# Exploring a minibinder for a TOMM leader peptide-binding protein

The target is a TOMM leader peptide-binding protein from Catellatospora, or possibly one domain of it.

Target sequence: MAAAVRLRETAVAAVGEFGRAVQARLLAGGATALDADRPEPGAARALVLVSWRPEPDRAQRFDELARRVGIGWLPVVLDHPLLVAGPWLAPGGPCYDCYLFRREQHDPKSRHRADLLAAYRADDTLGVYGHLPHHVRMAEGLIRLLLQNPQPGMTTMADLATMTVNRADLIARHGCPRCGAADTWGGDAGLAAVLAATAARLPEGAAR

Starting binder, 70 residues: MSKFLKNLEEMHKILGWSPKEKEDFYKDLDEVFRYILKNKPASIPPSKLREIKKLWKDFYDLLYKKGLLN

The predicted pose of the binder on its target:
Amino acid sequence: MAAAVRLRETAVAAVGEFGRAVQARLLAGGATALDADRPEPGAARALVLVSWRPEPDRAQRFDELARRVGIGWLPVVLDHPLLVAGPWLAPGGPCYDCYLFRREQHDPKSRHRADLLAAYRADDTLGVYGHLPHHVRMAEGLIRLLLQNPQPGMTTMADLATMTVNRADLIARHGCPRCGAADTWGGDAGLAAVLAATAARLPEGAAR
Amino acid sequence: MSKFLKNLEEMHKILGWSPKEKEDFYKDLDEVFRYILKNKPASIPPSKLREIKKLWKDFYDLLYKKGLLN
């Protein structure tokens, strides 16, 4: 669907040490740096936001910016135990609100997640520390893979405990007020399956 | 061969990594295993450390078979 985006045409923003480590590798490959809080996309044809924790407010602002300037973009998040690259968000396709809606709808831990995200908004130091060097390589790999074959709504998830990599296509929320896309829910089965499998592998204490 | 090692091989295929990229990933992962097993961070329960040690032994055998050990 969307044409491939070369790394030299990509601007990368970082949040936290993990984000900066991944950004550094992409800049070495020819990408340009982008400020996570005041992004100026310049001539970039794609944006990437790489974060050590979920950053929905920043992601929302990136989505607004990317749609305004008419380019695609990719959120990449260490969301332990998942490394989530995606969805690829482009004008005319699903927006970040569609992703949040679908994620919340299919996440068996959705109430806990809402509380966690609220805590993250209240404290920018809060999160799961301890990313590892091989996580950085995985994130770079997932980003390059998606940029070489960008498909609207494509999400790739790596479970860092098992090293499984799964792909899921996000389908836009029917009647989404932000993007106006109309669609059926055909692609969300992959997202729901990954989230359910991930939740099932949580430590027993967490599952009580 | 453990499911973790099978998953690693599948991940490398999905990512389309070159032999050099695979080797660098394996070396980083080995350093992580060695660090955890040497330092035994307090945040990791003993039962988890035992699982990590078993996994590292399987991983080390894989590296040996692939000729990636120093």

The site combines a largely helical stretch of the target, L132 to L145, with a loop and strand running from A161 to V165. The binder's first helix lies against the strand and reaches across to the target helix, while its second meets the region around the target's H134 and R137.

All structures and binding effects here are computed rather than measured, and may be mistaken. Each step makes one substitution in the template, meaning the best design so far.

## Step 1: Y60->K

The binder's Y60, in helix 3, has no steady contact with the target. Where does Y60->K stand relative to the template?

Result: Ahead in predicted binding, so K60 is carried forward.

Lysine makes no steady contact either, which leaves the gain unexplained.

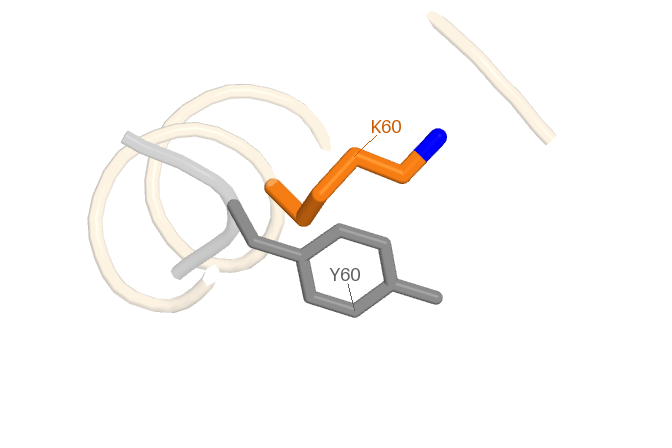
Y60->K, with the old side chain gray and the new one orange; target residues, blue in these close-ups, are too distant to appear. Here and below, any dashes link polar atoms that lie close in one sampled model; the text follows the consensus of the predictions, so the two can differ.

## Step 2: F25->L

In binder helix 2, F25 rests against the target's H134, R137 and M138. Hypothetically, would leucine leave this binder worse at holding the target, or better?

Result: Far worse, by prediction. F25 stays.

The variant cannot be placed reliably on the target. Leucine is hydrophobic too, but probably cannot fill the space the way a broad, flat ring does.

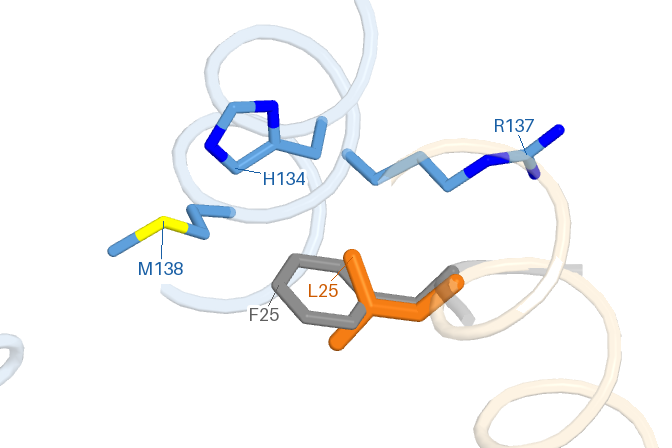
F25->L, overlaid on the template's pose beside target H134, R137 and M138.

## Step 3: N7->D

N7, in binder helix 1, hydrogen-bonds to the backbone of target T162 and touches M163 and T164. Is N7->D predicted to strengthen or weaken binding?

Result: Predicted to weaken it greatly. N7 stays.

Aspartate keeps only the T164 contact. Although similar in shape, it is charged and lacks the amide NH2, which suggests that the target backbone needs a hydrogen-bond donor here.

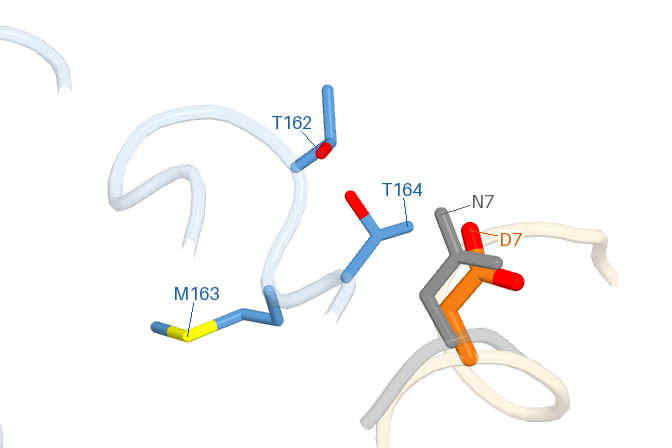
N7->D beside target T162, M163 and T164.

## Step 4: N7->H

Histidine now replaces the binder's N7, alongside target T162 to T164. True or false: this variant would outperform the template.

Result: False. It is expected to underperform, and is set aside.

Histidine preserves the backbone hydrogen bond and the packing, so the contacts do not explain the loss. Its bulkier ring may fit less comfortably.

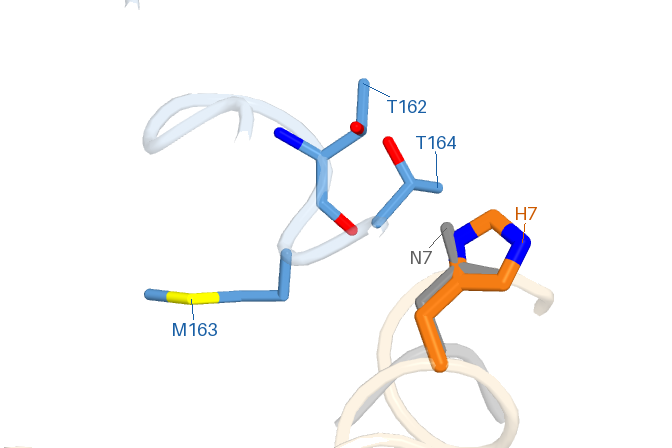
N7->H with target T162, M163 and T164.

## Step 5: V32->Y

V32, in binder helix 2, sits against the target's L132, P133 and H134. Does tyrosine make the binder less sticky?

Result: Yes, much less sticky in the prediction. V32 remains.

No dependable binding arrangement emerges. A compact valine seems to suit the start of this target helix, where a large ring may not have room.

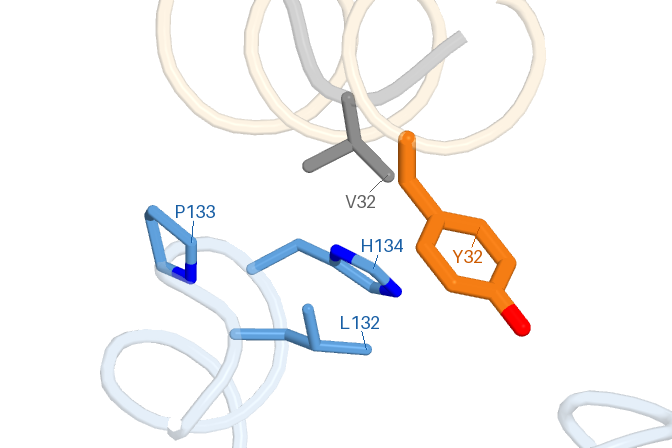
V32->Y near target L132, P133 and H134.

## Step 6: F25->Y

This substitution adds a hydroxyl to the binder's F25, the ring lying against target H134, R137 and M138. Does it compromise binding?

Result: Yes, modelled binding suffers, and the template keeps F25.

Tyrosine still meets H134 and R137 but loses M138, while the binder's F4 gains contact with target T162. The polar hydroxyl is probably a poor match for the greasy surface around M138.

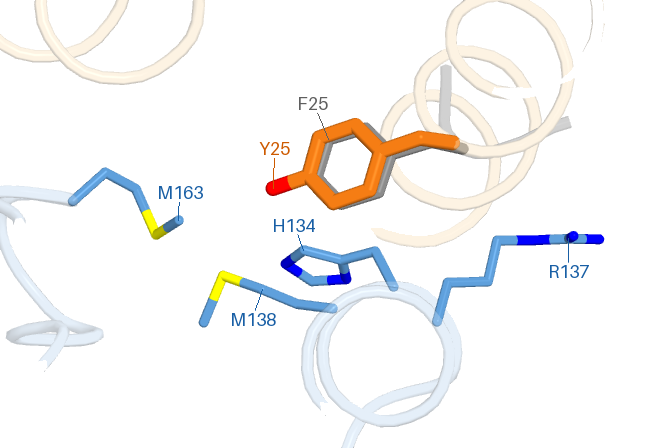
F25->Y among target H134, R137, M138 and M163.

## Step 7: L68->F

L68 lies in a loop near the binder's C-terminus, without lasting target contact. How does L68->F compare with the template?

Result: About level in predicted binding, so L68 is retained.

Phenylalanine does not engage the target either, consistent with a position outside the interface.

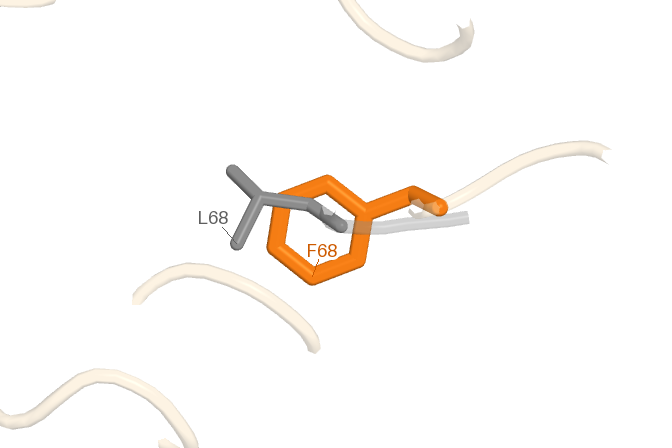
L68->F, with no target residue near enough to show.

## Step 8: N7->T

Threonine takes the place of the binder's N7, the hydrogen-bond partner of target T162. Would this variant be worse at binding the target, or better?

Result: Much worse, as computed. The template is unchanged.

The binder's position becomes uncertain. Threonine can donate a hydrogen bond, but its short, branched side chain may not reach the backbone as asparagine and histidine do.

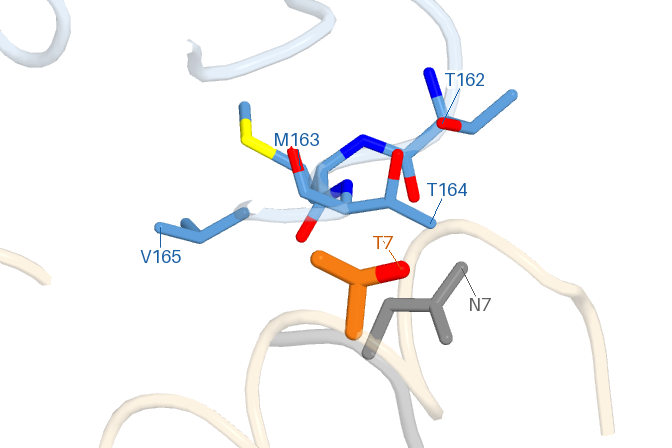
N7->T, overlaid on the template's pose with target T162, M163, T164 and V165.

## Step 9: L15->V

L15, in binder helix 1, covers G141 and L142 on the target helix. Should we expect valine to strengthen or weaken binding?

Result: It is predicted to weaken it. L15 stays.

Valine touches G141 but no longer L142. Glycine leaves a low spot on a helix surface, and leucine's extra length likely helps it reach across.

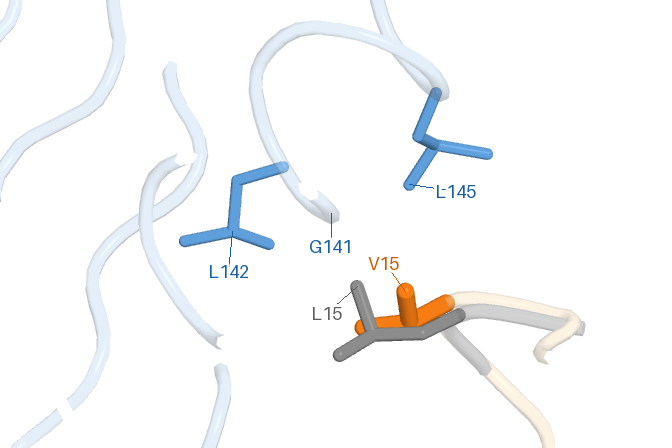
L15->V facing target G141, L142 and L145.

## Step 10: I14->W

I14, also in binder helix 1, leans on V165 of the target strand. True or false: tryptophan would do better.

Result: False. Predicted binding falls, and I14 is kept.

Tryptophan reaches the target's L145, T156 and R167 as well as V165. A wider footprint need not be a better fit, and accommodating the rigid ring may cost more than it returns.

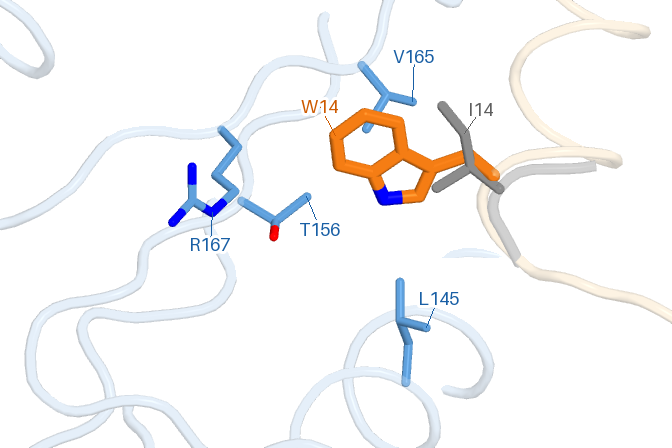
I14->W among target L145, T156, V165 and R167.

## Step 11: E10->K

E10 belongs to binder helix 1 but makes no persistent target contact. Does reversing its charge with lysine make the binder less sticky?

Result: Yes, it is modelled as less sticky. E10 stays.

Lysine also lacks a stable target partner, so direct contacts offer no explanation. Longer-range electrostatics is one possibility.

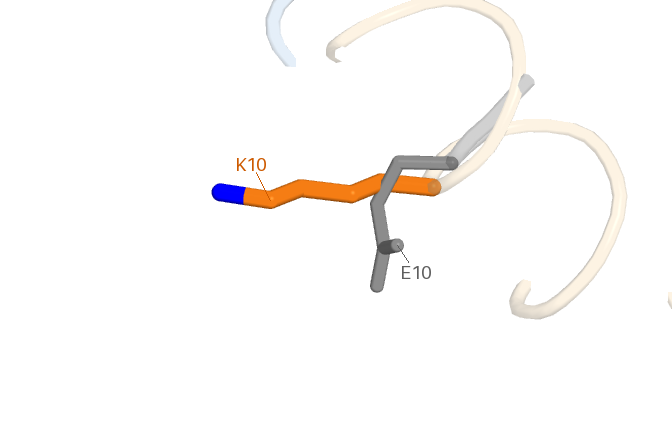
E10->K, with no target residue within drawing range.

## Step 12: N7->Y

The binder's N7, tucked against target T162 to T164, becomes tyrosine. Does this compromise binding?

Result: Yes, severely, according to the prediction. N7 is retained.

The variant has no convincing docked position. Tyrosine is probably too long and bulky to put its hydroxyl where asparagine holds its amide.

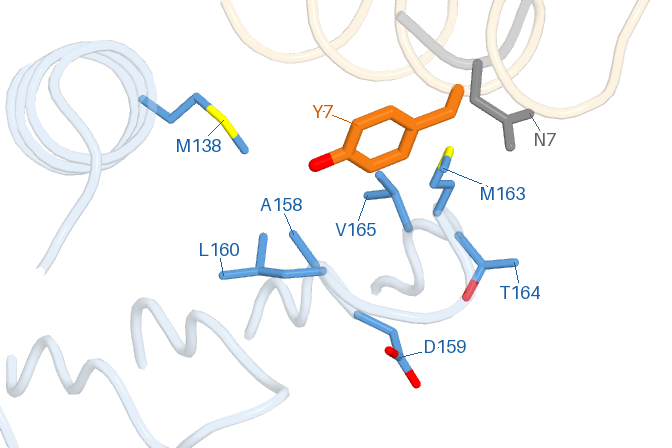
N7->Y with surrounding target residues, including M138, L160, M163 and T164.

## Step 13: K22->Q

K22, in binder helix 2, does not consistently touch the target. Where does the glutamine variant stand against the template?

Result: Ahead in computed binding. Q22 joins K60 in the template.

Glutamine has no consistent target contact either, so the cause is unclear. Removing a positive charge might ease the approach to the target's R137.

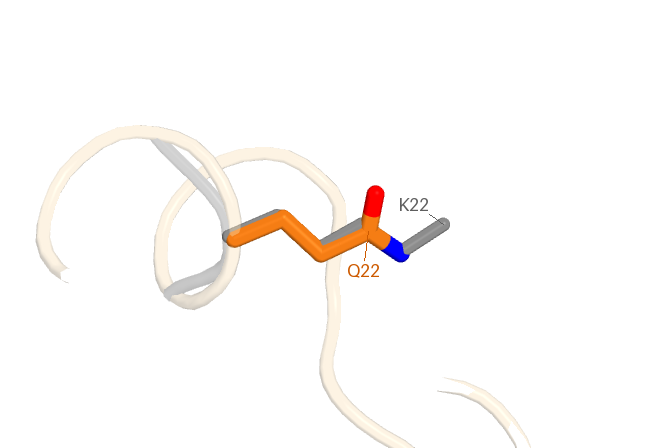
K22->Q, with no target residue close enough to draw.

## Step 14: F4->D

In the current template, F4 of binder helix 1 lies against target T162 and M163. Would the binder grip the target worse with aspartate here, or better?

Result: Far worse, the prediction says. F4 stays.

Aspartate holds on to neither residue. A small, charged group is presumably unable to replace a ring's nonpolar packing against methionine.

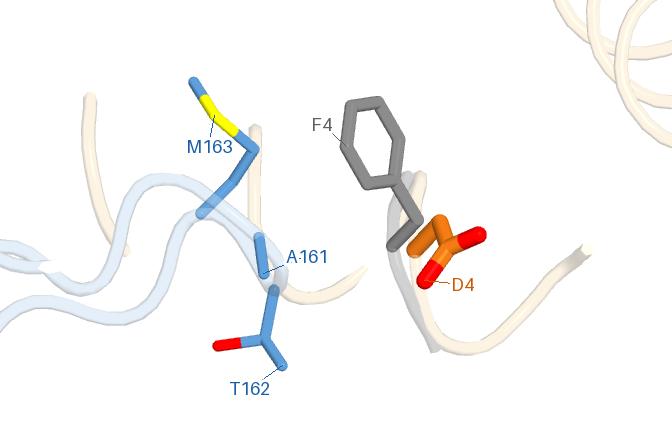
F4->D near target A161, T162 and M163.

## Step 15: I14->M

Flexible methionine replaces the binder's I14, next to target V165. Is this predicted to strengthen or weaken binding?

Result: Neither. Predicted binding stays about the same, and I14 remains.

Methionine keeps V165 and adds target L145, which the binder's L15 now touches too. Meanwhile, binder W17 loses target M138. These shifts may cancel, with methionine adapting to the space more easily than tryptophan.

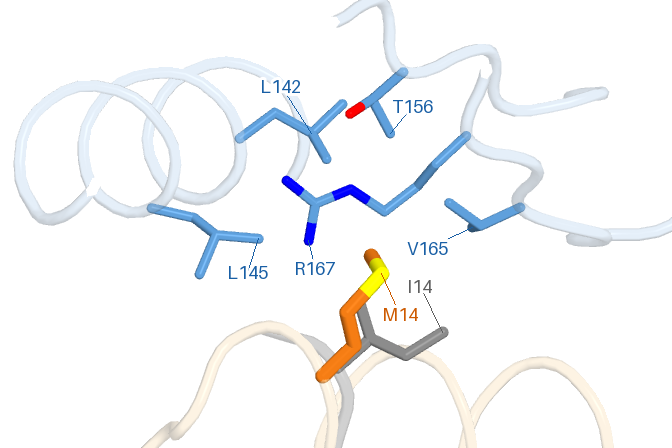
I14->M among target L142, L145, T156, V165 and R167.

## Step 16: L8->I

L8, in binder helix 1, contacts the target's M163. True or false: its isomer isoleucine would outperform it.

Result: True, it is expected to bind better. I8 enters the template.

The partner is still M163, so the contacts alone do not account for the gain. Branching nearer the backbone may give a snugger fit.

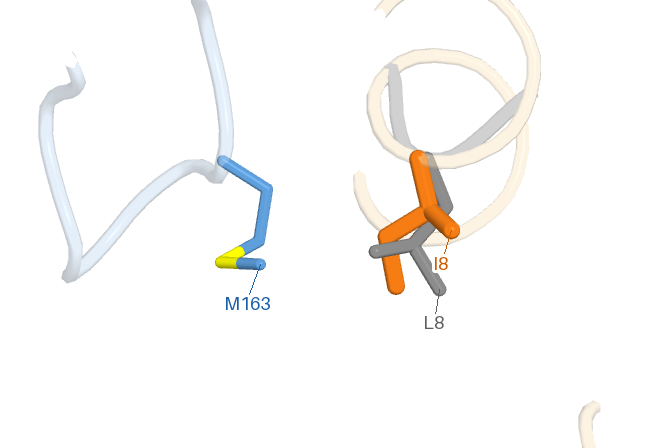
L8->I beside target M163.

## Step 17: Y64->A

Y64, in binder helix 3, has no sustained target contact. Does trimming it to alanine make the binder less sticky?

Result: No, it is predicted to be about equally sticky. Y64 is kept.

Alanine likewise stays clear of the interface, suggesting that the ring contributes little to predicted binding.

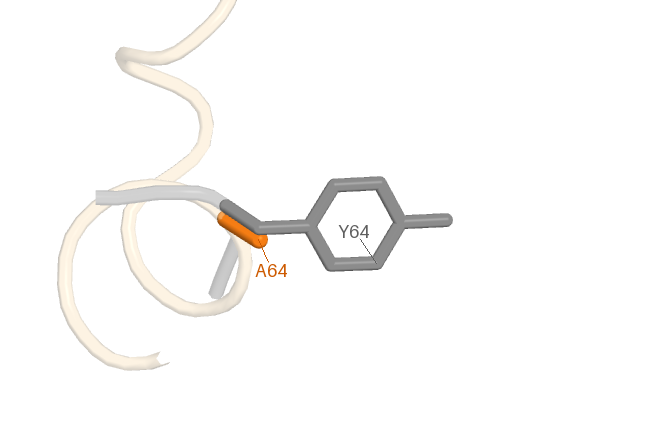
Y64->A, with no target residue near enough to appear.

## The design with L8->I, K22->Q and Y60->K

The best design of the series is: MSKFLKNIEEMHKILGWSPKEQEDFYKDLDEVFRYILKNKPASIPPSKLREIKKLWKDFKDLLYKKGLLN

Its predicted binding is far better than that of the starting binder, and its interface is modelled with confidence. Of its substituted residues, only I8 steadily touches the target.

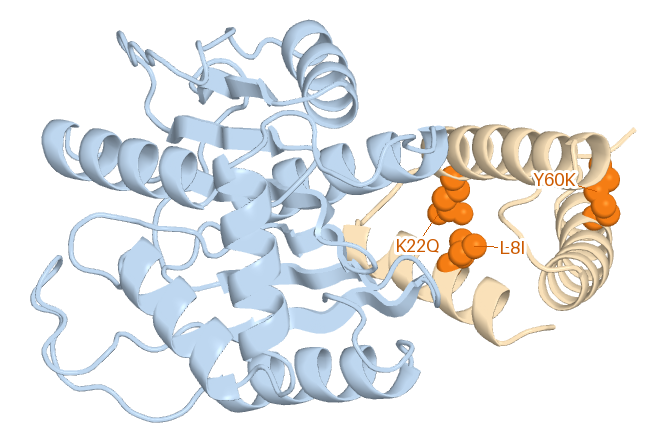
The whole final complex, with the target pale blue, the binder pale orange, and I8, Q22 and K60 as orange spheres.

## What this target wants from a binder

Along the target's loop and strand, the predictions favor hydrophobic packing around a precisely placed hydrogen bond. The binder's F4, I8 and M11 gather at target M163, while binder N7 bonds to the T162 backbone. Asparagine is predicted to beat every replacement tried, with histidine the least damaging. The predictions also argue against aspartate at binder position 4, and for isoleucine or methionine over tryptophan at 14.

On the target helix, the predictions favor a nonpolar aromatic ring at binder position 25, where leucine and tyrosine both fall short. They also prefer leucine's reach to valine at 15, and compact valine to tyrosine at 32. The binder's D28 forms a salt bridge with target R137, and its W17, D24 and L29 add packing, though these positions, like M11, were not varied.

Outside the direct interface, the predictions favor K60, Q22 and keeping E10 in the binder, for reasons the contacts do not reveal. The substitutions tried at 64 and 68 make little predicted difference.